The binder covered a stretch of the target's beta strands and the loops beside them, a surface of nonpolar side chains, threonines and exposed backbone bordered by arginines. The target was a HutD family protein from Microbacteriaceae, and the binder a 63-residue minibinder. All structures and outcomes here were computed, so they are plausible predictions that no measurement has verified.

Target sequence: MERGAAIRPVRELPATRWRNGLGMTRQVASSSGSEQPDWRISIATVTDGTAFSTFSGYGRAFTPLAAGRISLLQGGVELSPDADGAVRFDGGVAISARVRGGASLAVNVMARTGLHECSRWRTVTGDFVNDDPSIRAVILAGGAVATLDGVKVSAPAVIEPGSFVQCTRARFLEIHICSTTTDSSYRQGHLS

Starting binder: GPDDLLDFFGEDEEDAKEFIRMFIKKYRSGKLNANEILDSVMVIFDFFGVEYDKKELKKIIEQ

Predicted starting complex, target first:
Amino acid sequence: MERGAAIRPVRELPATRWRNGLGMTRQVASSSGSEQPDWRISIATVTDGTAFSTFSGYGRAFTPLAAGRISLLQGGVELSPDADGAVRFDGGVAISARVRGGASLAVNVMARTGLHECSRWRTVTGDFVNDDPSIRAVILAGGAVATLDGVKVSAPAVIEPGSFVQCTRARFLEIHICSTTTDSSYRQGHLS
Amino acid sequence: GPDDLLDFFGEDEEDAKEFIRMFIKKYRSGKLNANEILDSVMVIFDFFGVEYDKKELKKIIEQ
Repeated sequence: MERGAAIRPVRELPATRWRNGLGMTRQVASSSGSEQPDWRISIATVTDGTAFSTFSGYGRAFTPLAAGRISLLQGGVELSPDADGAVRFDGGVAISARVRGGASLAVNVMARTGLHECSRWRTVTGDFVNDDPSIRAVILAGGAVATLDGVKVSAPAVIEPGSFVQCTRARFLEIHICSTTTDSSYRQGHLS
Repeated sequence: GPDDLLDFFGEDEEDAKEFIRMFIKKYRSGKLNANEILDSVMVIFDFFGVEYDKKELKKIIEQ
């Protein structure tokens, strides 16, 4: 249990309160500890009327955890989600949110222009191991998982890299981020 | 009553309470119905890791 827990409930993630009081963000993962990483993944509360901060030089992908509750608008025009529910936009553009029901959770991905990112939903029952090196985050958005020693954790939570969990209809959002090639920038060298 | 929702948080959880107060105000003014405030409160409880029983929250809201 002690070695950096296999499953991190969202409440245990580093938190940043928004200055305007309309939201709170918890960081899931980033490419580095710098103030301007190449990419960052977070979970946020979103309330109705929220205006997003702008981040020039980044593309953003915004995926609500509950379908149909969040609409993003640019200049009063609603942006369309993709097949996995992600809404993509230039981070330097002013975006506002409308939220049915007061508040909802969303995953926010910020990646420098030129990086490729995508998200995919999957549902798992049974054994799961977070061992795909192309995945930057696995976020439990619904259902429940248990550690090997029987500790049960409900959504929302993060499944840490290398972790083995047992799932009961667990809904995962998997976040992939890579450069413009199919290779990682790891020690594979010439292919990077 | 709805103000009892604040009792789920301690003194070091003021950020959560601010969300709850905002939802209670909108509920009392008619901007949120009972199901909408219940859903919003559950989002905040989940985000802050507060365990709850949905039926109990609904009862609190509707009193």

The binder's second helix lay against target Arg17, Leu22, Gly23 and Thr47, while its third ran from the target's Gly101 loop onto the strands around Met24 and Leu105. Each variant was made from the incumbent, the best design so far. Substituted residues always belong to the binder, and the residues they touched to the target.

## Variant 1: Both helices

Glutamine went in place of Met22, leucine in place of both Phe23 and Phe47, and aspartate in place of Glu36. Met22 had touched Thr47, Phe23 Ala103, and Glu36 Gly101, while Phe47 had covered a strand patch of Val10, Met24, Thr25, Arg26, Ala44 and Thr45. In the prediction, this variant seemed to bind less strongly than the incumbent. No reliable pose emerged, leaving the cause open.

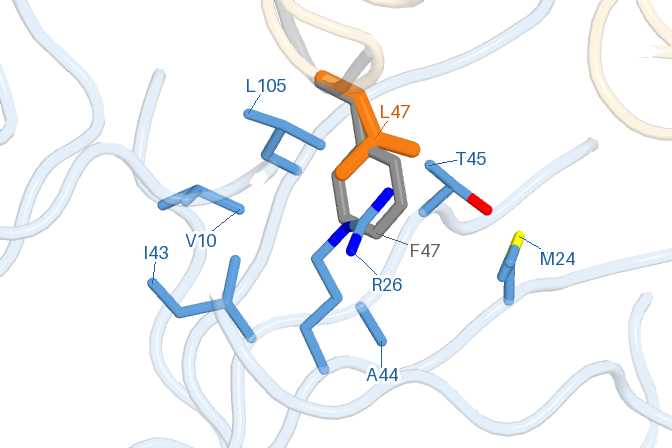
Leucine (orange) in place of Phe47 (gray), laid onto the earlier pose, with target residues including Met24, Arg26 and Leu105 in blue. Each close-up shows one of several predicted models, with close polar atoms joined by dashes; only those that persist from model to model count as bonds in the text.

## Variant 2: Second-helix aromatics

This variant had phenylalanine in place of Asp15, serine in place of Phe19 and tyrosine in place of Phe23. Asp15 had formed a salt bridge with Arg17, Phe19 had rested on Leu22, Gly23 and Thr47, and Phe23 on Ala103. Against the incumbent, it likely lost on predicted binding. Its placement was uncertain, though phenylalanine cannot keep a salt bridge.

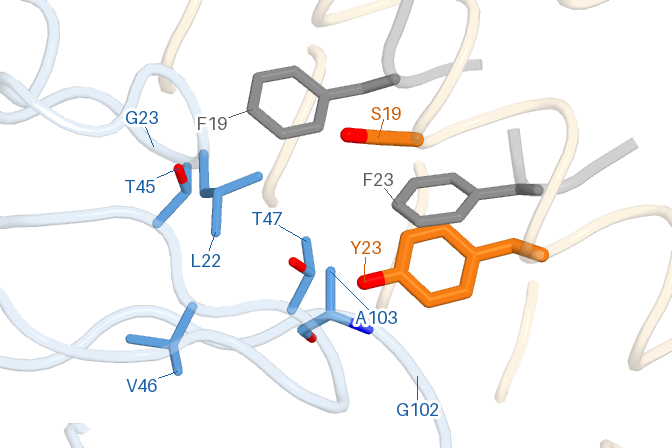
Tyrosine in place of Phe23 and serine in place of Phe19, near target Leu22, Thr47 and Ala103.

## Variant 3: Over the strands

Alanine went in place of Val43, tryptophan in place of Phe47 and asparagine in place of Phe48. Val43 had touched Ser104 and Leu105, Phe47 the strand patch, and Phe48 Met24. When these substitutions entered the incumbent, predicted binding declined sharply. The new contacts were unresolved, but reshaping neighboring hydrophobic residues together plausibly spoiled their fit.

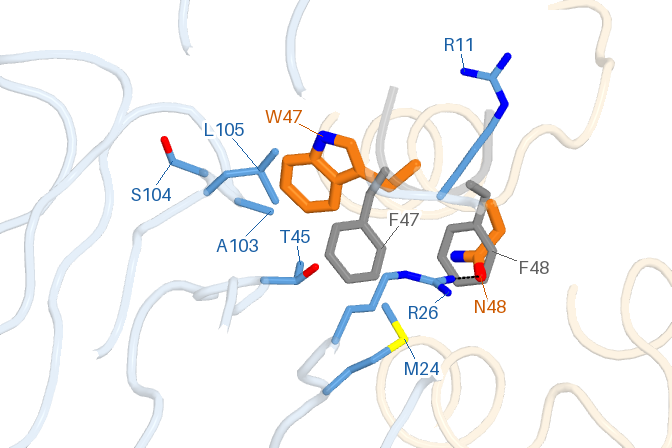
Tryptophan in place of Phe47 and asparagine in place of Phe48, near target Met24, Arg26 and Leu105.

## Variant 4: Middle of the third helix

Next came glutamine in place of Asp39, leucine in place of Ser40 and serine in place of Val43. Asp39 had grazed Arg69, and Val43 had met Ser104 and Leu105. Ser40 had lain against Gly102, hydrogen bonding to the backbone of Gly101 and Ala103. Binding was expected to be weaker than the incumbent's. The pose was unreliable, but leucine lacks the hydroxyl that probably suited serine to this loop.

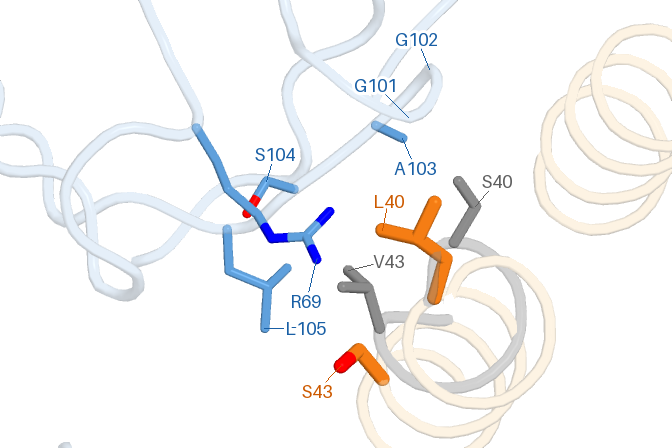
Leucine in place of Ser40 and serine in place of Val43, near target Gly101, Ala103 and Leu105.

## Variant 5: Amides and a methionine

Asparagine in place of Asp15, methionine in place of Glu36 and glutamine in place of Phe47 altered the partners of Arg17, Gly101 and the strand patch, respectively. The modelled variant appeared to bind less strongly than the incumbent. It could not be placed with confidence, though the lost charge pair or a polar group on the patch may have contributed.

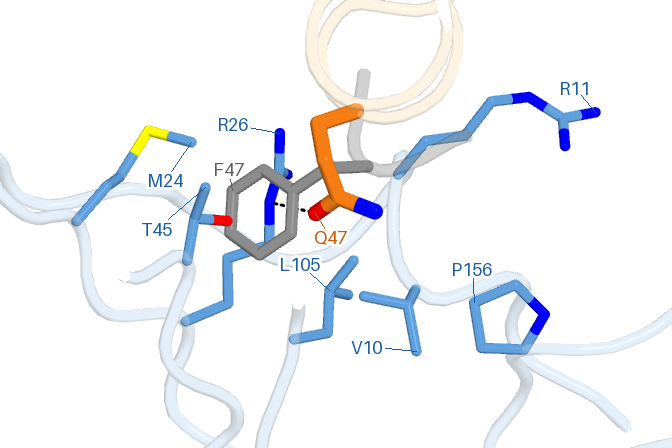
Glutamine in place of Phe47, near target Val10, Met24 and Leu105.

## Variant 6: A helical proline

Methionine went in place of Phe19, glutamine in place of Ser40, asparagine in place of Val43 and proline in place of Phe47. The old residues had spanned the target's Gly23 loop, Gly101 loop and strands. Against the incumbent, this set was predicted to lose heavily on binding. No dependable pose resulted. Proline, which lacks a backbone amide hydrogen, may have disturbed the helix.

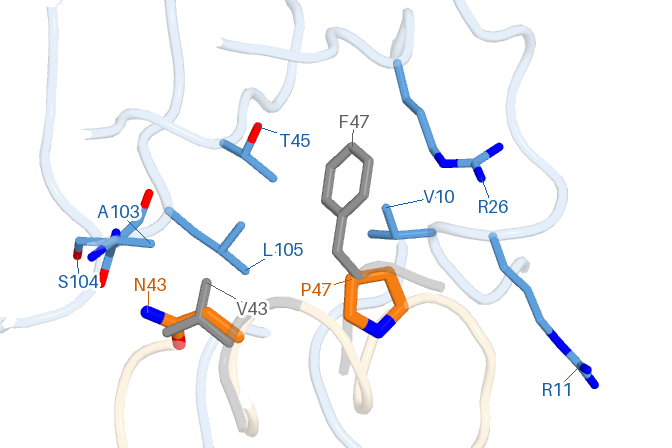
Proline in place of Phe47 and asparagine in place of Val43, laid onto the earlier pose near target Arg26, Thr45 and Leu105.

## Variant 7: Aliphatics and acids

This variant had valine in place of Phe19, aspartate in place of Glu36, glutamate in place of Asp46 and leucine in place of Phe47. The first had touched the Gly23 loop and Thr47, and the others Gly101, Pro156 (faintly) and the strand patch. When they were introduced, computed binding fell steeply. The geometry was uncertain, but shorter, branched side chains may not have reached the surfaces the rings had covered.

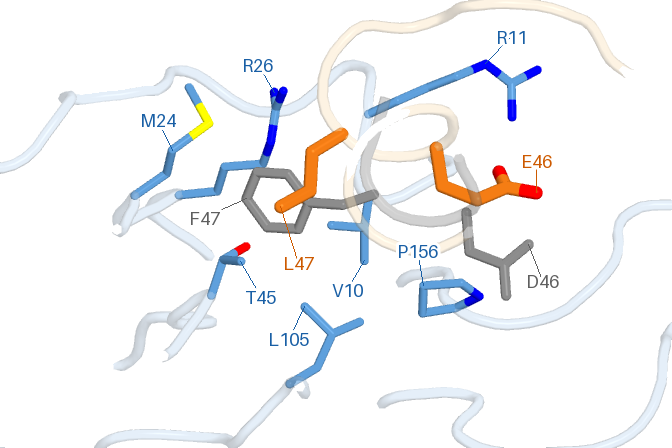
Leucine in place of Phe47 and glutamate in place of Asp46, near target Met24, Leu105 and Pro156.

## Variant 8: Facing the loops

Alanine went in place of Phe19, glutamine in place of Glu36 and glutamate in place of Ser40. Phe19 had lain on the Gly23 loop, and the others on the Gly101 loop. For this variant, expected binding was far weaker than the incumbent's. Without a trustworthy pose, lost packing at position 19 and crowding at position 40 remained conjectures.

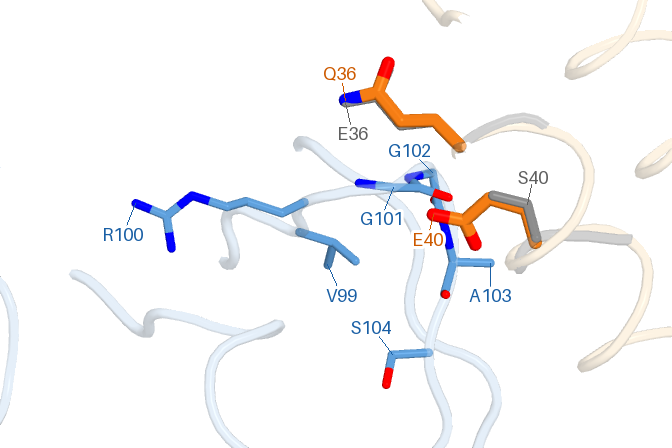
Glutamate in place of Ser40 and glutamine in place of Glu36, laid onto the earlier pose near target Gly101, Gly102 and Ala103.

## Variant 9: Peripheral acids

Aspartate went in place of Glu13, asparagine in place of Asp39 and glutamate in place of Asp46. Glu13 had lacked a steady partner, while Asp39 had only brushed Arg69, and Asp46 Pro156. In the model, this variant seemed to bind more strongly than the incumbent, and all three substitutions were carried forward.

Asn39 hydrogen bonded to the backbone of Gly101 and Ala103, and binder Asp15 gained contact with Met24. Asp13 and Glu46 touched no more than their predecessors had. Asparagine was thus the likeliest contributor, though untested alone, because its amide can donate hydrogen bonds to backbone carbonyls as a charged aspartate cannot.

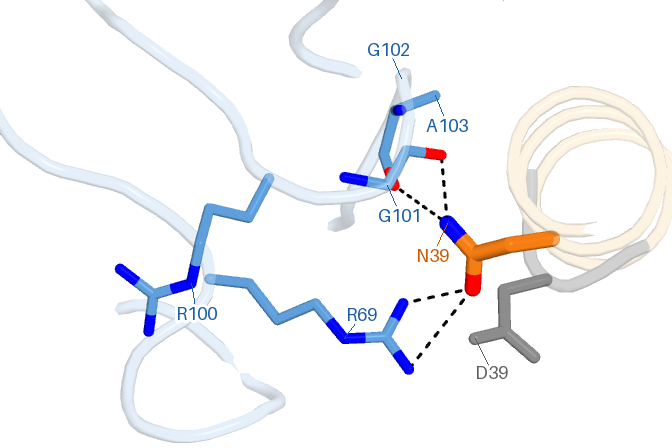
Asparagine in place of Asp39, near target Arg69, Gly101 and Ala103.

## Variant 10: Methionines and acids

This variant had aspartate in place of Glu18, methionine in place of both Phe19 and Phe47, and glutamate in place of Met22. In the incumbent, Glu18 had formed a salt bridge with Arg17, and Phe19 had touched Leu22, Gly23 and Met24. Met22 had rested on Thr47, and Phe47 on the strand patch, now including Leu105. Against the incumbent, the set likely won on predicted binding by a wide margin, and all four substitutions were kept.

Met47 lay against Met24, Arg26, Ile43, Ala44, Thr45 and Leu105, and its backbone hydrogen bonded to Arg26. Met19 touched Arg17, Gly23 and Met24, Asp18 kept the salt bridge, and Glu22 had no lasting contact. Elsewhere in the binder, Glu36 gained Gly102, Asp15 lost Met24, and Phe23 and Asn39 lost Ala103. Flexible methionines may have followed this surface better than rigid rings, although no substitution was isolated.

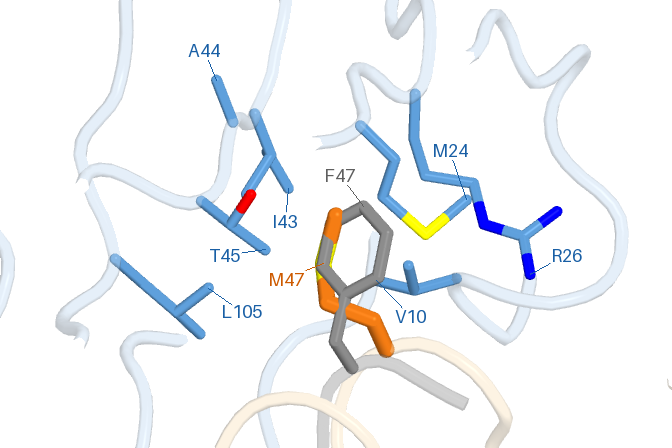
Methionine in place of Phe47, near target Met24, Arg26, Ile43 and Leu105.

## Variant 11: Surface charge

Threonine went in place of Asp15, lysine in place of Glu36 and glutamine in place of Glu46. Asp15 had paired with Arg17, Glu36 had lain on Gly101 and Gly102, and Glu46 had skimmed Leu105 and Pro156. When these entered the incumbent, modelled binding declined greatly.

Thr15 hydrogen bonded to Arg17 without a salt bridge, and Lys36 and Gln46 made only glancing contacts. Binder Met19 lost Arg17 and Met24, and Asn39 its bond to Gly101. Removing negative charge probably suited this arginine-bordered site poorly.

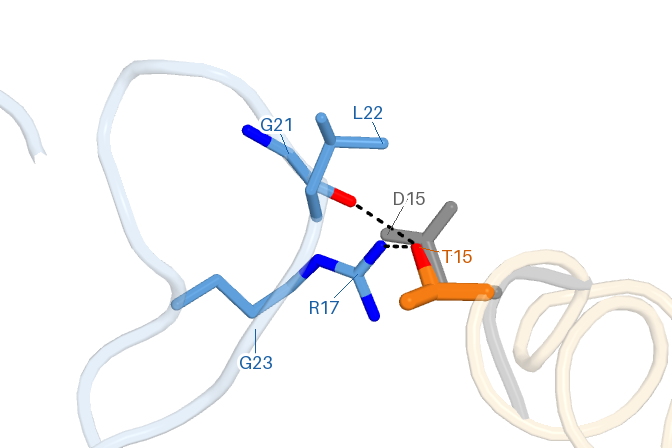
Threonine in place of Asp15 near target Arg17, with the old binder laid onto the new pose.

## Variant 12: Tryptophans and acids

Tryptophan went in place of both Asp13 and Glu46, aspartate in place of Asn39 and glutamate in place of Met47. Asp13 had by now formed a salt bridge with Arg11, Asn39 had bonded to Gly101, Glu46 had grazed Leu105 and Pro156, and Met47 had covered the strand patch. Binding was expected to be much weaker than the incumbent's. The pose was unresolved, but the chemistry suggested a lost salt bridge, a lost donor and a charge on nonpolar surface.

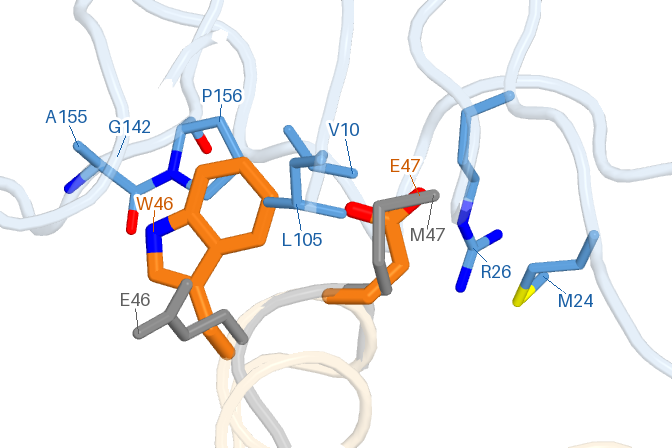
Glutamate in place of Met47 and tryptophan in place of Glu46, laid onto the earlier pose near target Met24, Leu105 and Pro156.

## Variant 13: Branched side chains

Histidine went in place of Asp13, isoleucine in place of Met19 and leucine in place of Glu36. Asp13 had paired with Arg11, Met19 had touched Arg17, Gly23 and Met24, and Glu36 the Gly101 loop. As modelled, the variant seemed to bind far less strongly than the incumbent. No reliable contacts were available to distinguish the loss of acids from isoleucine's stiffer shape.

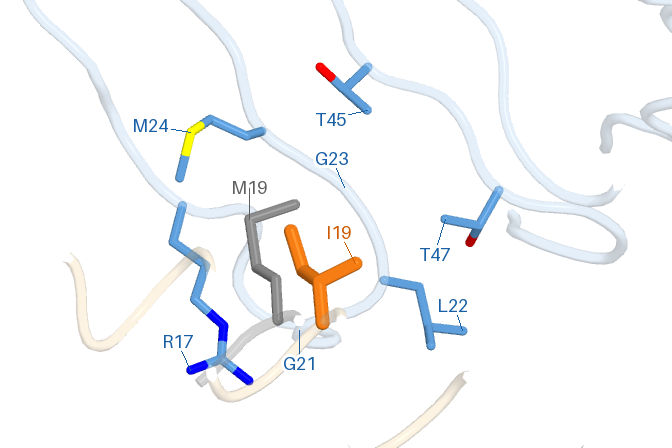
Isoleucine in place of Met19, near target Arg17, Gly23 and Met24.

## Variant 14: Hydrophobic exchanges

This variant had methionine in place of Phe23, tyrosine in place of Phe48 and isoleucine in place of Val50. Phe23 had touched Thr47, Phe48 had rested on Met24 with its backbone bonded to Arg11, and Val50 had lacked a steady partner. Against the incumbent, it likely lost on computed binding.

The binder shifted. Met23 met Gly102, Tyr48 kept Met24 without the Arg11 bond, and Ile50 stayed free. Asp18 lost its salt bridge, and Met19 traded Arg17 and Met24 for Thr47. New contacts from binder Asp13 to Arg17 and binder Leu32 to Gly101 apparently did not compensate.

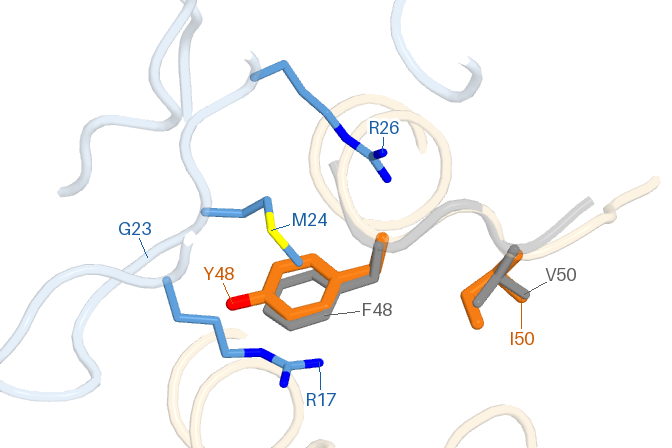
Tyrosine in place of Phe48 and isoleucine in place of Val50, with target Met24 and Arg26 and the old binder laid onto the new pose.

## Variant 15: Rings and a leucine

Tryptophan in place of Phe23, leucine in place of Met47 and histidine in place of Phe48 changed the residues covering Thr47, the strand patch and Met24, respectively. When they were introduced, predicted binding dropped sharply. No clear pose emerged. Leucine may have fitted the patch poorly, as in variants 1 and 7, though it was never tried alone.

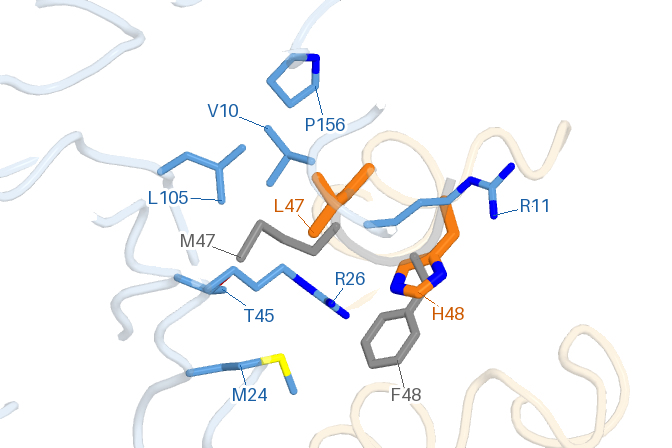
Leucine in place of Met47 and histidine in place of Phe48, near target Arg11, Met24 and Leu105.

## Variant 16: Along the third helix

Aspartate went in place of Glu36, phenylalanine in place of Glu46, glutamate in place of Met47 and asparagine in place of Glu51. Glu36 had touched the Gly101 loop and Met47 the strand patch, while Glu46 had made only light contact and Glu51 none that persisted. Expected binding was far weaker than the incumbent's. Placement was uncertain, but as in variant 12, burying a carboxylate on the patch would probably have been costly.

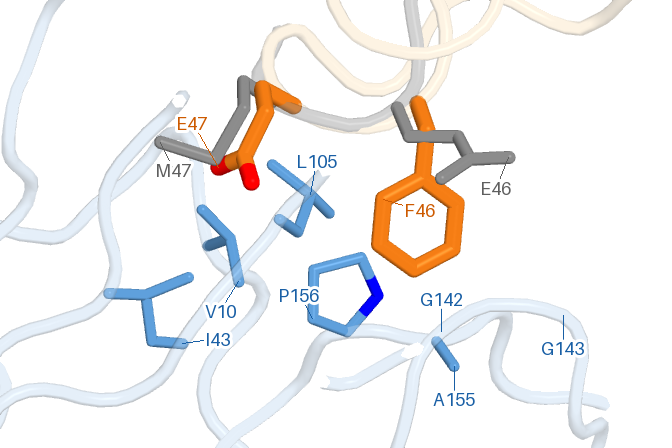
Glutamate in place of Met47 and phenylalanine in place of Glu46, laid onto the earlier pose near target Ile43, Leu105 and Pro156.

## Variant 17: Adjacent tyrosines

Tyrosine went in place of both Asp18 and Met19, valine in place of Ser40 and methionine in place of Phe48. Asp18 and Met19 had engaged Arg17, Ser40 had bonded to Ala103, and Phe48 had met Arg11 and Met24. In the prediction, this variant appeared to bind much less strongly than the incumbent.

The pose moved, with Tyr19 bonding to the Gly21 backbone and touching Leu22 and Thr47. Tyr18 found no steady partner, binder Asp15 lost Arg17, and Val40 and Met48 made contact without the former hydrogen bonds. Losing the salt bridges to Arg17 probably outweighed the new packing.

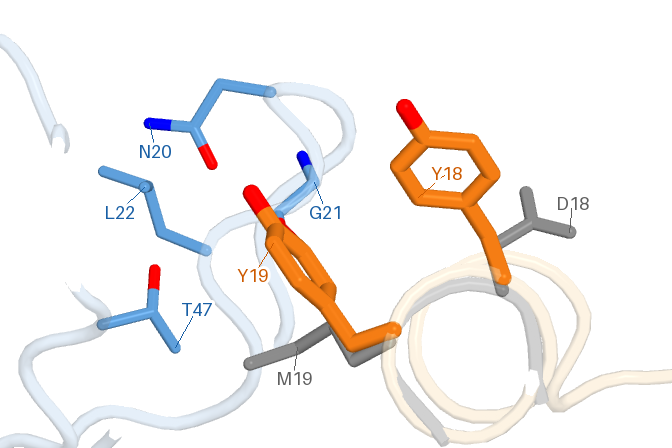
Tyrosine in place of both Met19 and Asp18, with target Gly21, Leu22 and Thr47 and the old binder laid onto the new pose.

## What the predictions favored

The best design was variant 10, which retained the substitutions of variant 9. Its interface was modelled with confidence, and its predicted binding was far stronger than the starting binder's.

Final binder: GPDDLLDFFGEDDEDAKDMIREFIKKYRSGKLNANEILNSVMVIFEMFGVEYDKKELKKIIEQ

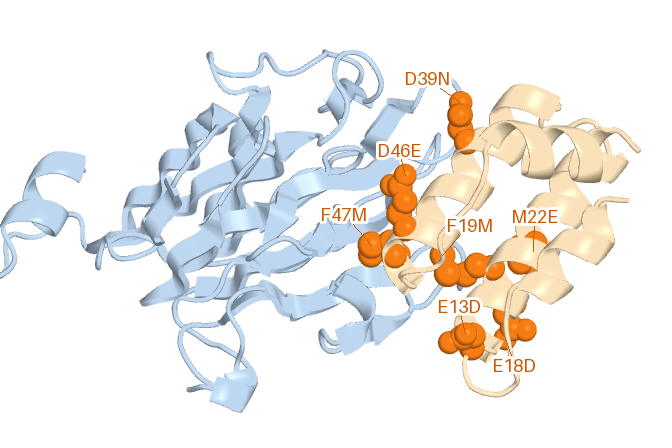
The final complex, with the target in pale blue, the binder in pale orange and side chains that differ from the start as orange spheres.

Because substitutions always came in groups, the preference at each position remained an inference. The predictions favored a hydrophobic center, with binder Met47 on the strand patch, flanked by Val43 and Phe48, and with Met19 over target Gly23 and Met24 and Phe23 on target Thr47. Around it they favored acids, with binder Asp13 facing target Arg11 and Asp15 and Asp18 facing target Arg17. At the target's Gly101 loop, they favored the binder's small hydrogen-bonding Asn39 and Ser40, with Glu36 alongside.

They disfavored designs that removed the acids facing the arginines, enlarged Ser40, put small or branched residues or tyrosine at position 19, or put polar residues, proline, leucine or tryptophan at position 47.